# Side-chain replacements in a nanobody against a response regulator receiver protein

A lone phenylalanine, set on a strand near a run of mostly small helical residues, marked the site on the target, a response regulator receiver protein from Desulfovibrionales.

Target sequence: MDDTLRVLLVDDEESYLETAAKIFRRKGIDVELCSIGKNVVDILKDKRCQVVVLDLKMPGMTGQEVLREIKGSLPAVQVIILTGHATSDDAAVCLTSGAFDFLIKPIEMSHLLDRVKVAYEMWKLSSDT

Starting nanobody: QVQLVESGGGLVQPGGSLRLSCAASGFYFEGLIGGALGWFRQAPGQGLEAVAAIIVDSGTAYYADSVKGRFTISRDNSKNTLYLQMNSLRAEDTAVYYCAAISYDPRRNSPSVQYWGQGTLVTVSS

Modelled complex:
């Protein structure tokens, strides 16, 4: 089993990605970045990320569409939704579409990092079969 | 003193039906402003999966693709009870099923499960 946690951060706001990446890397977490929803599944296959932090509001392919593609192609990959807007409907849709968690910006990065670590543990359990 | 108590699990043959109930105490479903009620499941060796959710205010229901057309979520506010009707059961539906109340958690600044039930086991075996 590979012990290295690798996270894909997906958001169309590049400055947010760069800021979050610095924090993740300072904590020793390997990070890949993506600002284009249609590229996400290919990056996950190529880089072998176990956890995705995914924004819902992106031009072109929406975060909900990306979530469905990930779960259709790579069901073991754990998806955390992180978005600036949320209703209970949005959370219900994402969770019943297979998201591990649904979080709202702004969020303390320590909280996000904790959820990522739990998602990684869930990925390990799913991969054990 | 909030509790969610699931019941109705058991052993059933493939193609059979079960109805799960989740009785709530210590809060009322109508009091979950902007909230939802949900059923989650965990199969042996698998992660936790959301199965169905119902929005408190609108009554709109959402289902995982794996159960659409076979499972129905509903509630009875007068009994403060959430239900999951499970039809056409398959071996893959074998899991512990958990009831959950989902609402805004101010400490996490996000919608999240505030209360979990203890779970009820459903086994689908021929």
């Amino acid at each position: 089993m590979d012990d290295t946690l690798r996270v894909l951060l997906v958001d169309d706001e590049e400055s947010y990605l760069e800021t979050a990446a610095k924090i993740f890397r300072r904590k020793g977490i390997d990070v890949e970045l993506c600002s284009i929803g249609k590229n996400v599944v290919d990056i996950l296959k190529d880089k072998r990320c176990q956890v995705v932090v995914l924004d819902l509001k992106m031009p072109g392919m929406t975060g909900q569409e990306v979530l469905r593609e990930i779960k259709g192609s790579l069901p073991a990959v754990q998806v955390i939704i992180l978005t600036g807007h949320a209703t209970s409907d949005d959370a219900a849709v994402c969770l019943t579409s297979g998201a591990f968690d649904f979080l709202i910006k702004p969020i303390e990065m320590s909280h996000l990092l904790d959820r990522v670590k739990v998602a990684y543990e869930m990925w390990k359990l799913s991969s054990d079969t | 003193q909030v509790q969610l108590v699931e019941s109705g699990g058991g052993l059933v043959q493939p193609g059979g039906s079960l109805r799960l109930s989740c009785a709530a105490s210590g809060f009322y479903f109508e009091g979950l402003i902007g909230g939802a009620l949900g059923w989650f499941r965990q199969a042996p060796g698998q992660g936790l999966e959301a199965v169905a959710a119902i929005i408190v205010d609108s009554g709109t229901a959402y289902y995982a693709d794996s159960v659409k057309g076979r499972f129905t979520i509903s509630r009875d506010n007068s009994k403060n009870t959430l239900y999951l009707q499970m039809n056409s059961l398959r071996a893959e539906d074998t899991a512990v099923y958990y009831c959950a109340a989902i609402s805004y958690d101010p400490r996490r600044n996000s919608p999240s499960v505030q209360y979990w039930g203890q779970g009820t086991l459903v086994t689908v075996s021929s």

All structures and effects here came from a predictive model, and real binding may differ. Residues are numbered sequentially along each chain, not by an antibody scheme.

At the start, the nanobody's CDR3 lay along the target strand from F102 to I104, while CDR1 and CDR2 met the helix carrying S88, D89, A92 and V93.

## 1. P111Y

With P111Y in CDR3, the design scored far above the start. Proline had rested against target A91, F102 and I104. Tyrosine kept those contacts, reached T87 and S88, and hydrogen-bonded to the S88 backbone. Its main chain also paired with that of F102, plausibly using the amide hydrogen that proline lacks.

Binder Y104 and N109 settled against target I104, while binder G34 lost a hydrogen bond to target S88 and binder R108 its salt bridge to target D101. Fuller packing and backbone pairing probably outweighed these losses. P111Y was carried forward.

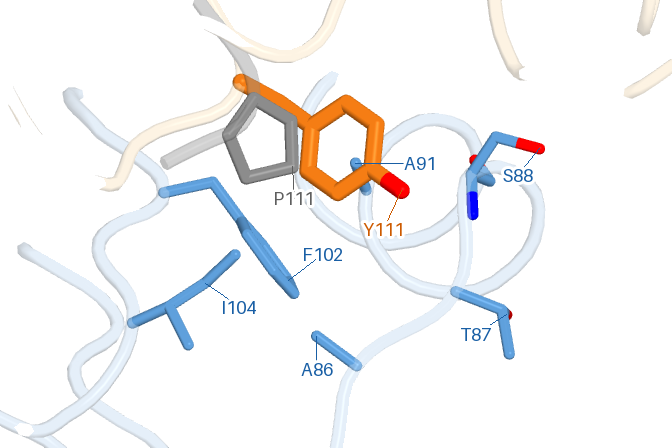
P111Y, with the old side chain in gray, the new one in orange, and target residues including S88, A91, F102 and I104 in blue. In every panel, a dashed line is a polar contact in that particular model; the description keeps to bonds found in a majority of the models.

## 2. Y62N

The CDR2 replacement Y62N was expected to hurt binding badly. Tyrosine had hydrogen-bonded to target D89 and lain across D89, A92 and V93, whereas asparagine met only V93 and T96. The short amide apparently could not both cover the helix and reach its aspartate.

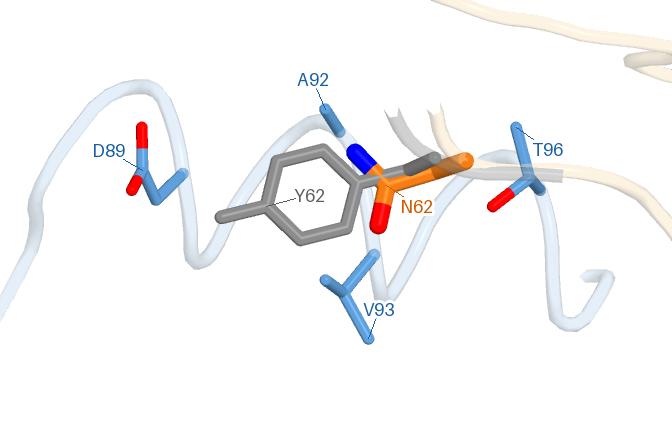
Y62N beside target D89, A92, V93 and T96.

## 3. I55R

I55R, also in CDR2, scored far below the best design so far. Isoleucine had leaned on target S88 and D89. The arginine variant could not be placed reliably, so its contacts offered no explanation. A long, charged side chain may have fitted poorly here, even with an aspartate nearby.

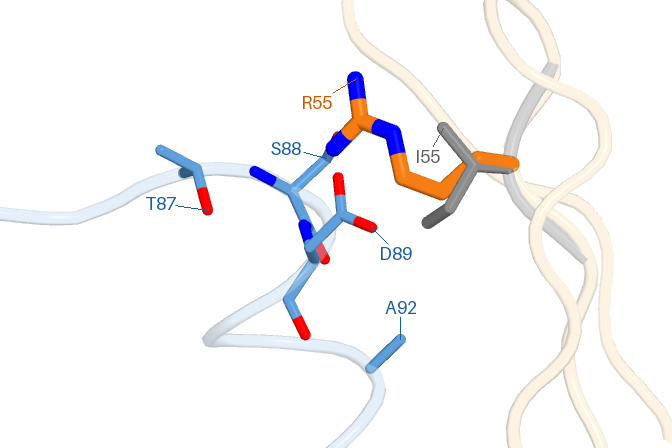
I55R laid onto the earlier design's pose, near target T87, S88, D89 and A92.

## 4. S110F

The design carrying S110F in CDR3 was predicted to bind much more weakly. Serine had touched target L103, and phenylalanine touched both L103 and H111. The added contact did not explain the result, though a bulky ring may have been hard to accommodate so close to the target strand.

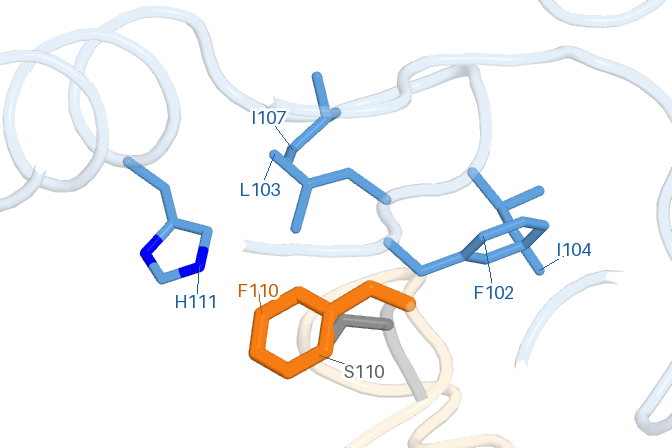
S110F with target F102, L103, I104, I107 and H111.

## 5. G34D

G34D in CDR1 was superior by the score to the best design so far. Glycine had only grazed target S88. Aspartate sat against it and hydrogen-bonded to both its side chain and its backbone, while binder A53 gained a contact with target A92. Carboxylates suit the hydroxyls and free backbone amides near the start of a helix, which may account for the gain. G34D was kept alongside P111Y.

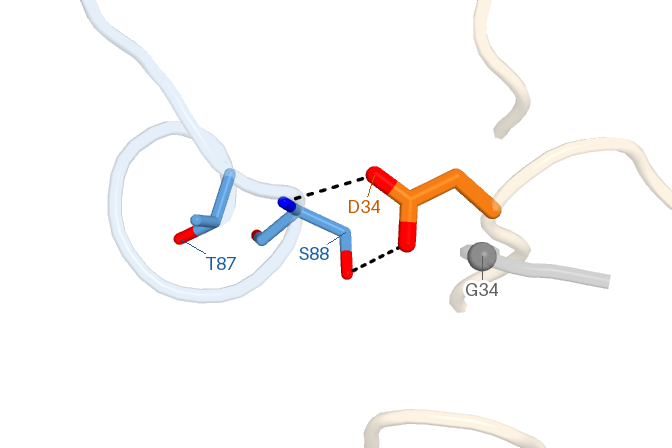
G34D next to target T87 and S88.

## 6. Y62P

Y62P in CDR2 put the score far below that of the best design so far. Proline still touched target A92 and V93, but tyrosine's packing and hydrogen bond with D89 were gone, as was the contact of binder A53 with A92. Both replacements of Y62 gave up D89, suggesting that reaching this target residue mattered.

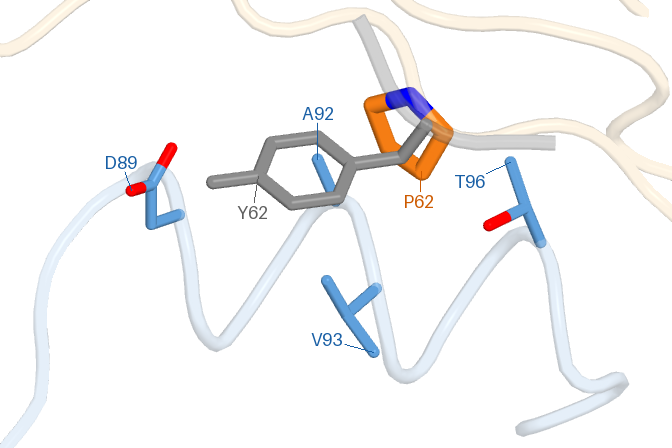
Y62P facing target D89, A92, V93 and T96.

## 7. Y111G

Removing the CDR3 side chain through Y111G was expected to weaken binding greatly. Tyrosine had contacted target A86, T87, S88, A91, F102 and I104, and bonded to the S88 and F102 backbones. Glycine merely brushed I104, and the nanobody shifted. Binder N109 picked up a contact with target P106 but lost its hydrogen bonds to I104, and binder A50 left target T96. The large side chain seemed to have held the loop in register.

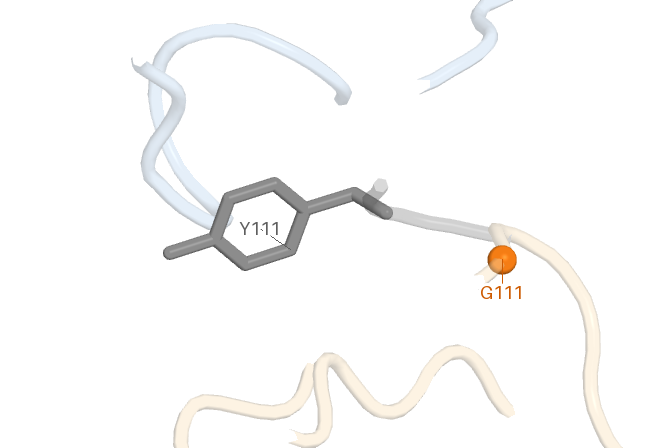
Y111G, with the old binder laid onto the new pose and no target residue close enough to draw.

## 8. Y111N

Y111N was far inferior by the score. In place of tyrosine's broad packing, asparagine made only glancing contact with target A91, F102 and I104, and the hydrogen bonds to S88 and F102 disappeared. It was probably too short and polar for this largely hydrophobic patch. An available backbone amide was evidently not enough to secure the pairing with F102.

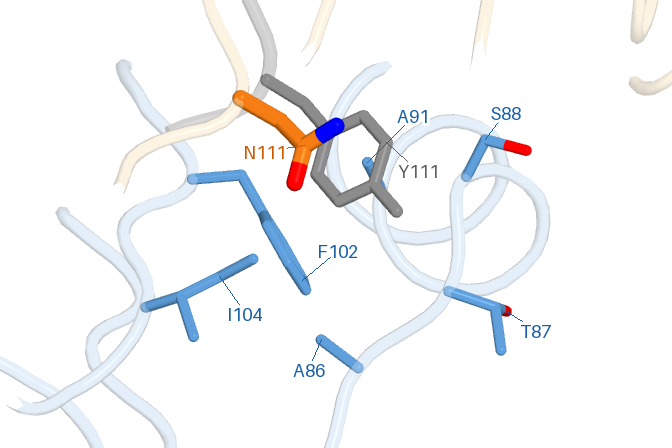
Y111N among target A86, T87, S88, A91, F102 and I104.

## 9. A36I

With A36I in CDR1, the nanobody was predicted to bind more tightly. Alanine had made no consistent contact, whereas isoleucine reached target S88 and A92. Binder D34 meanwhile lost its packing and hydrogen bonds with S88, so nonpolar coverage of the helix was apparently worth more than those interactions. A36I joined G34D and P111Y in the best design so far.

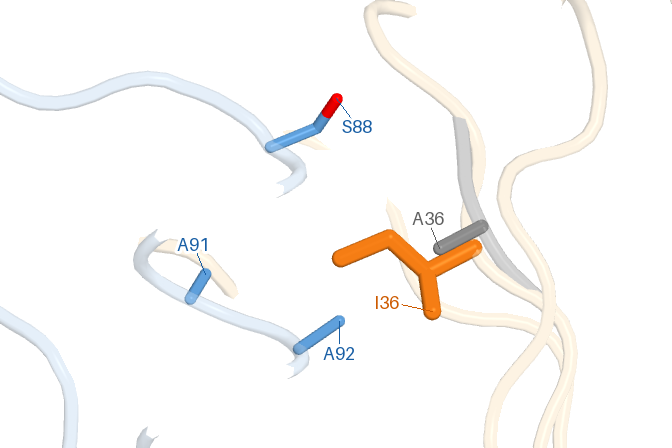
A36I beside target S88, A91 and A92.

## 10. N109G

The CDR3 replacement N109G scored below the best design so far. Glycine preserved the main-chain pairing with target I104, but lost asparagine's packing on I104 and its side-chain hydrogen bonds to the I104 and P106 backbones. Those bonds probably helped fasten CDR3 where the target strand ran into a loop.

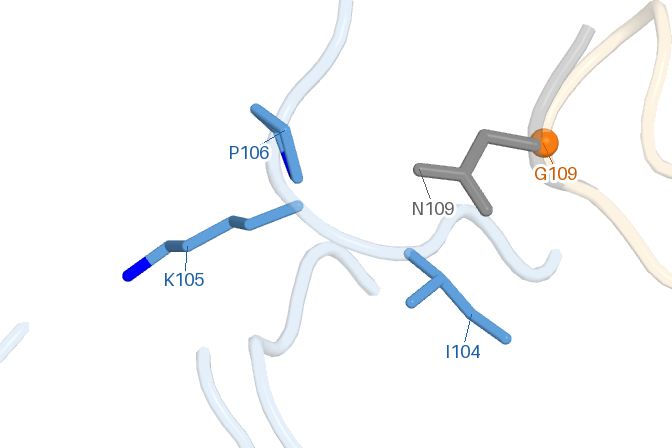
N109G with target I104, K105 and P106.

## 11. R108N

R108N in CDR3 left the score essentially unchanged. Asparagine lay against target H111, as arginine had. The salt bridge to target D101 had already gone with P111Y, which may explain why length and charge counted for little. Arginine was retained.

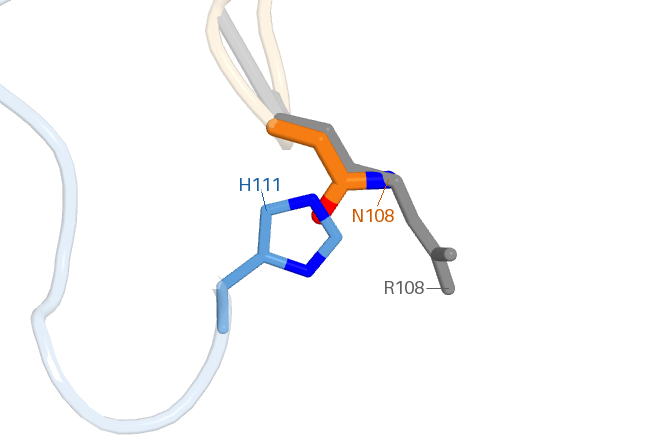
R108N next to target H111.

## 12. I36Q

In CDR1, I36Q was expected to hurt binding. Glutamine kept isoleucine's contacts with target S88 and A92 and added a hydrogen bond to the S88 backbone, but a salt bridge between framework D65 and target R68 was lost. The new bond may not have repaid the cost of stripping water from a polar amide.

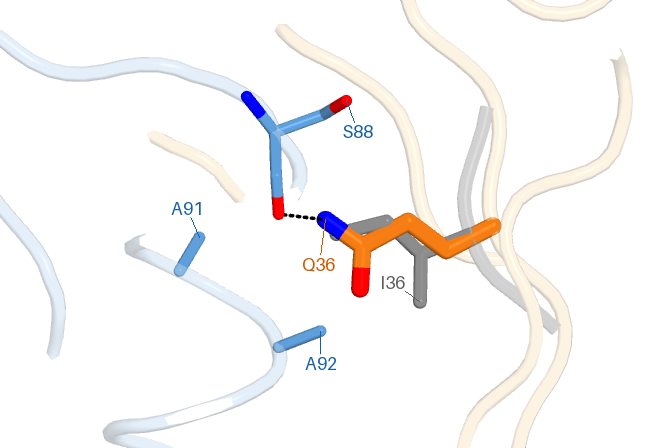
I36Q near target S88, A91 and A92.

## 13. Y111M

The Y111M design scored about level with the best design so far. Methionine kept the packing on target A91 and F102 and the main-chain bond to F102, while giving up T87, S88 and I104. Binder I36 gained a contact with target A91. Target R68 lost both its salt bridge to binder D65 and its proximity to the like-charged binder K68.

Neither the ring nor the hydroxyl therefore seemed essential, provided a sizeable hydrophobic side chain filled the patch and the backbones paired. Tyrosine stayed.

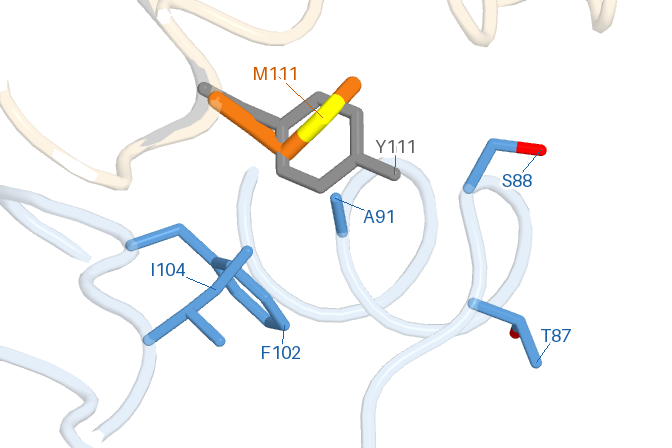
Y111M among target T87, S88, A91, F102 and I104.

## 14. N109F

Weaker binding was predicted for N109F in CDR3. Phenylalanine held the main-chain bond to target I104 and leaned on P106 and I107, but could not make asparagine's side-chain bonds to the target backbone. Binder Y111 also lost touch with target T87. Together with N109G, this suggested a need for polar bonding that extra bulk could not meet.

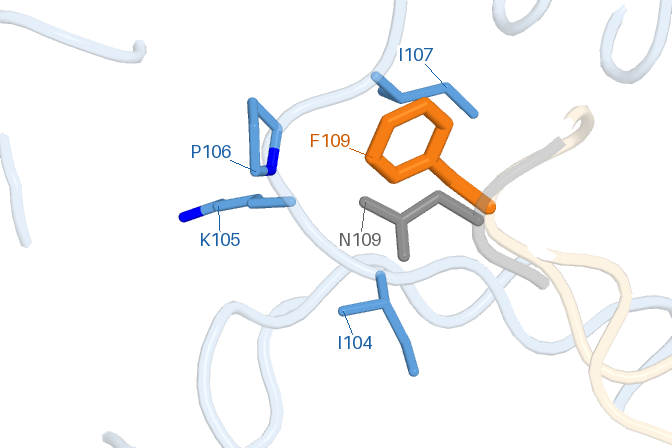
N109F alongside target I104, K105, P106 and I107.

## 15. R108K

R108K made no appreciable difference to the score. Lysine rested on target H111, just as arginine and asparagine had, consistent with a tolerant CDR3 position. The replacement was not carried forward.

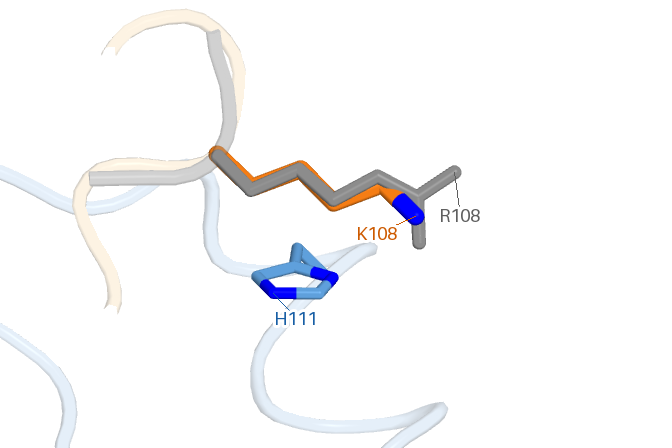
R108K beside target H111.

## The final design and the target's preferences

The best design overall combined G34D, A36I and P111Y. It scored far above the start, and its interface was predicted with confidence.

Final sequence: QVQLVESGGGLVQPGGSLRLSCAASGFYFEGLIDGILGWFRQAPGQGLEAVAAIIVDSGTAYYADSVKGRFTISRDNSKNTLYLQMNSLRAEDTAVYYCAAISYDPRRNSYSVQYWGQGTLVTVSS

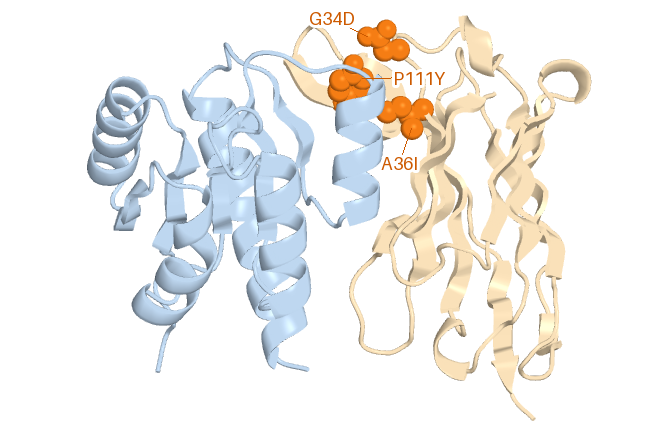
The whole final complex, with the target pale blue, the binder pale orange and the side chains that differ from the start as orange spheres.

Along the target strand, the predictions favored a large, mostly hydrophobic residue at binder position 111, either tyrosine or methionine, covering target A91 and F102 and pairing with the F102 backbone. They preferred asparagine at binder 109, bonding to the backbone of target I104 and P106, and serine over phenylalanine at binder 110. Binder 108 accepted arginine, lysine or asparagine.

On the helix, they favored tyrosine at binder 62, spanning target D89, A92 and V93, with isoleucines at binder 36 and 55. Aspartate at binder 34 helped when introduced, but its value was untested once I36 arrived and its contacts were lost.

By these predictions, the binder should avoid proline, glycine or asparagine at 111, side chains that cannot reach target D89 from 62, arginine at 55, glutamine at 36, a bulky ring at 110, and loss of the hydrogen-bonding amide at 109.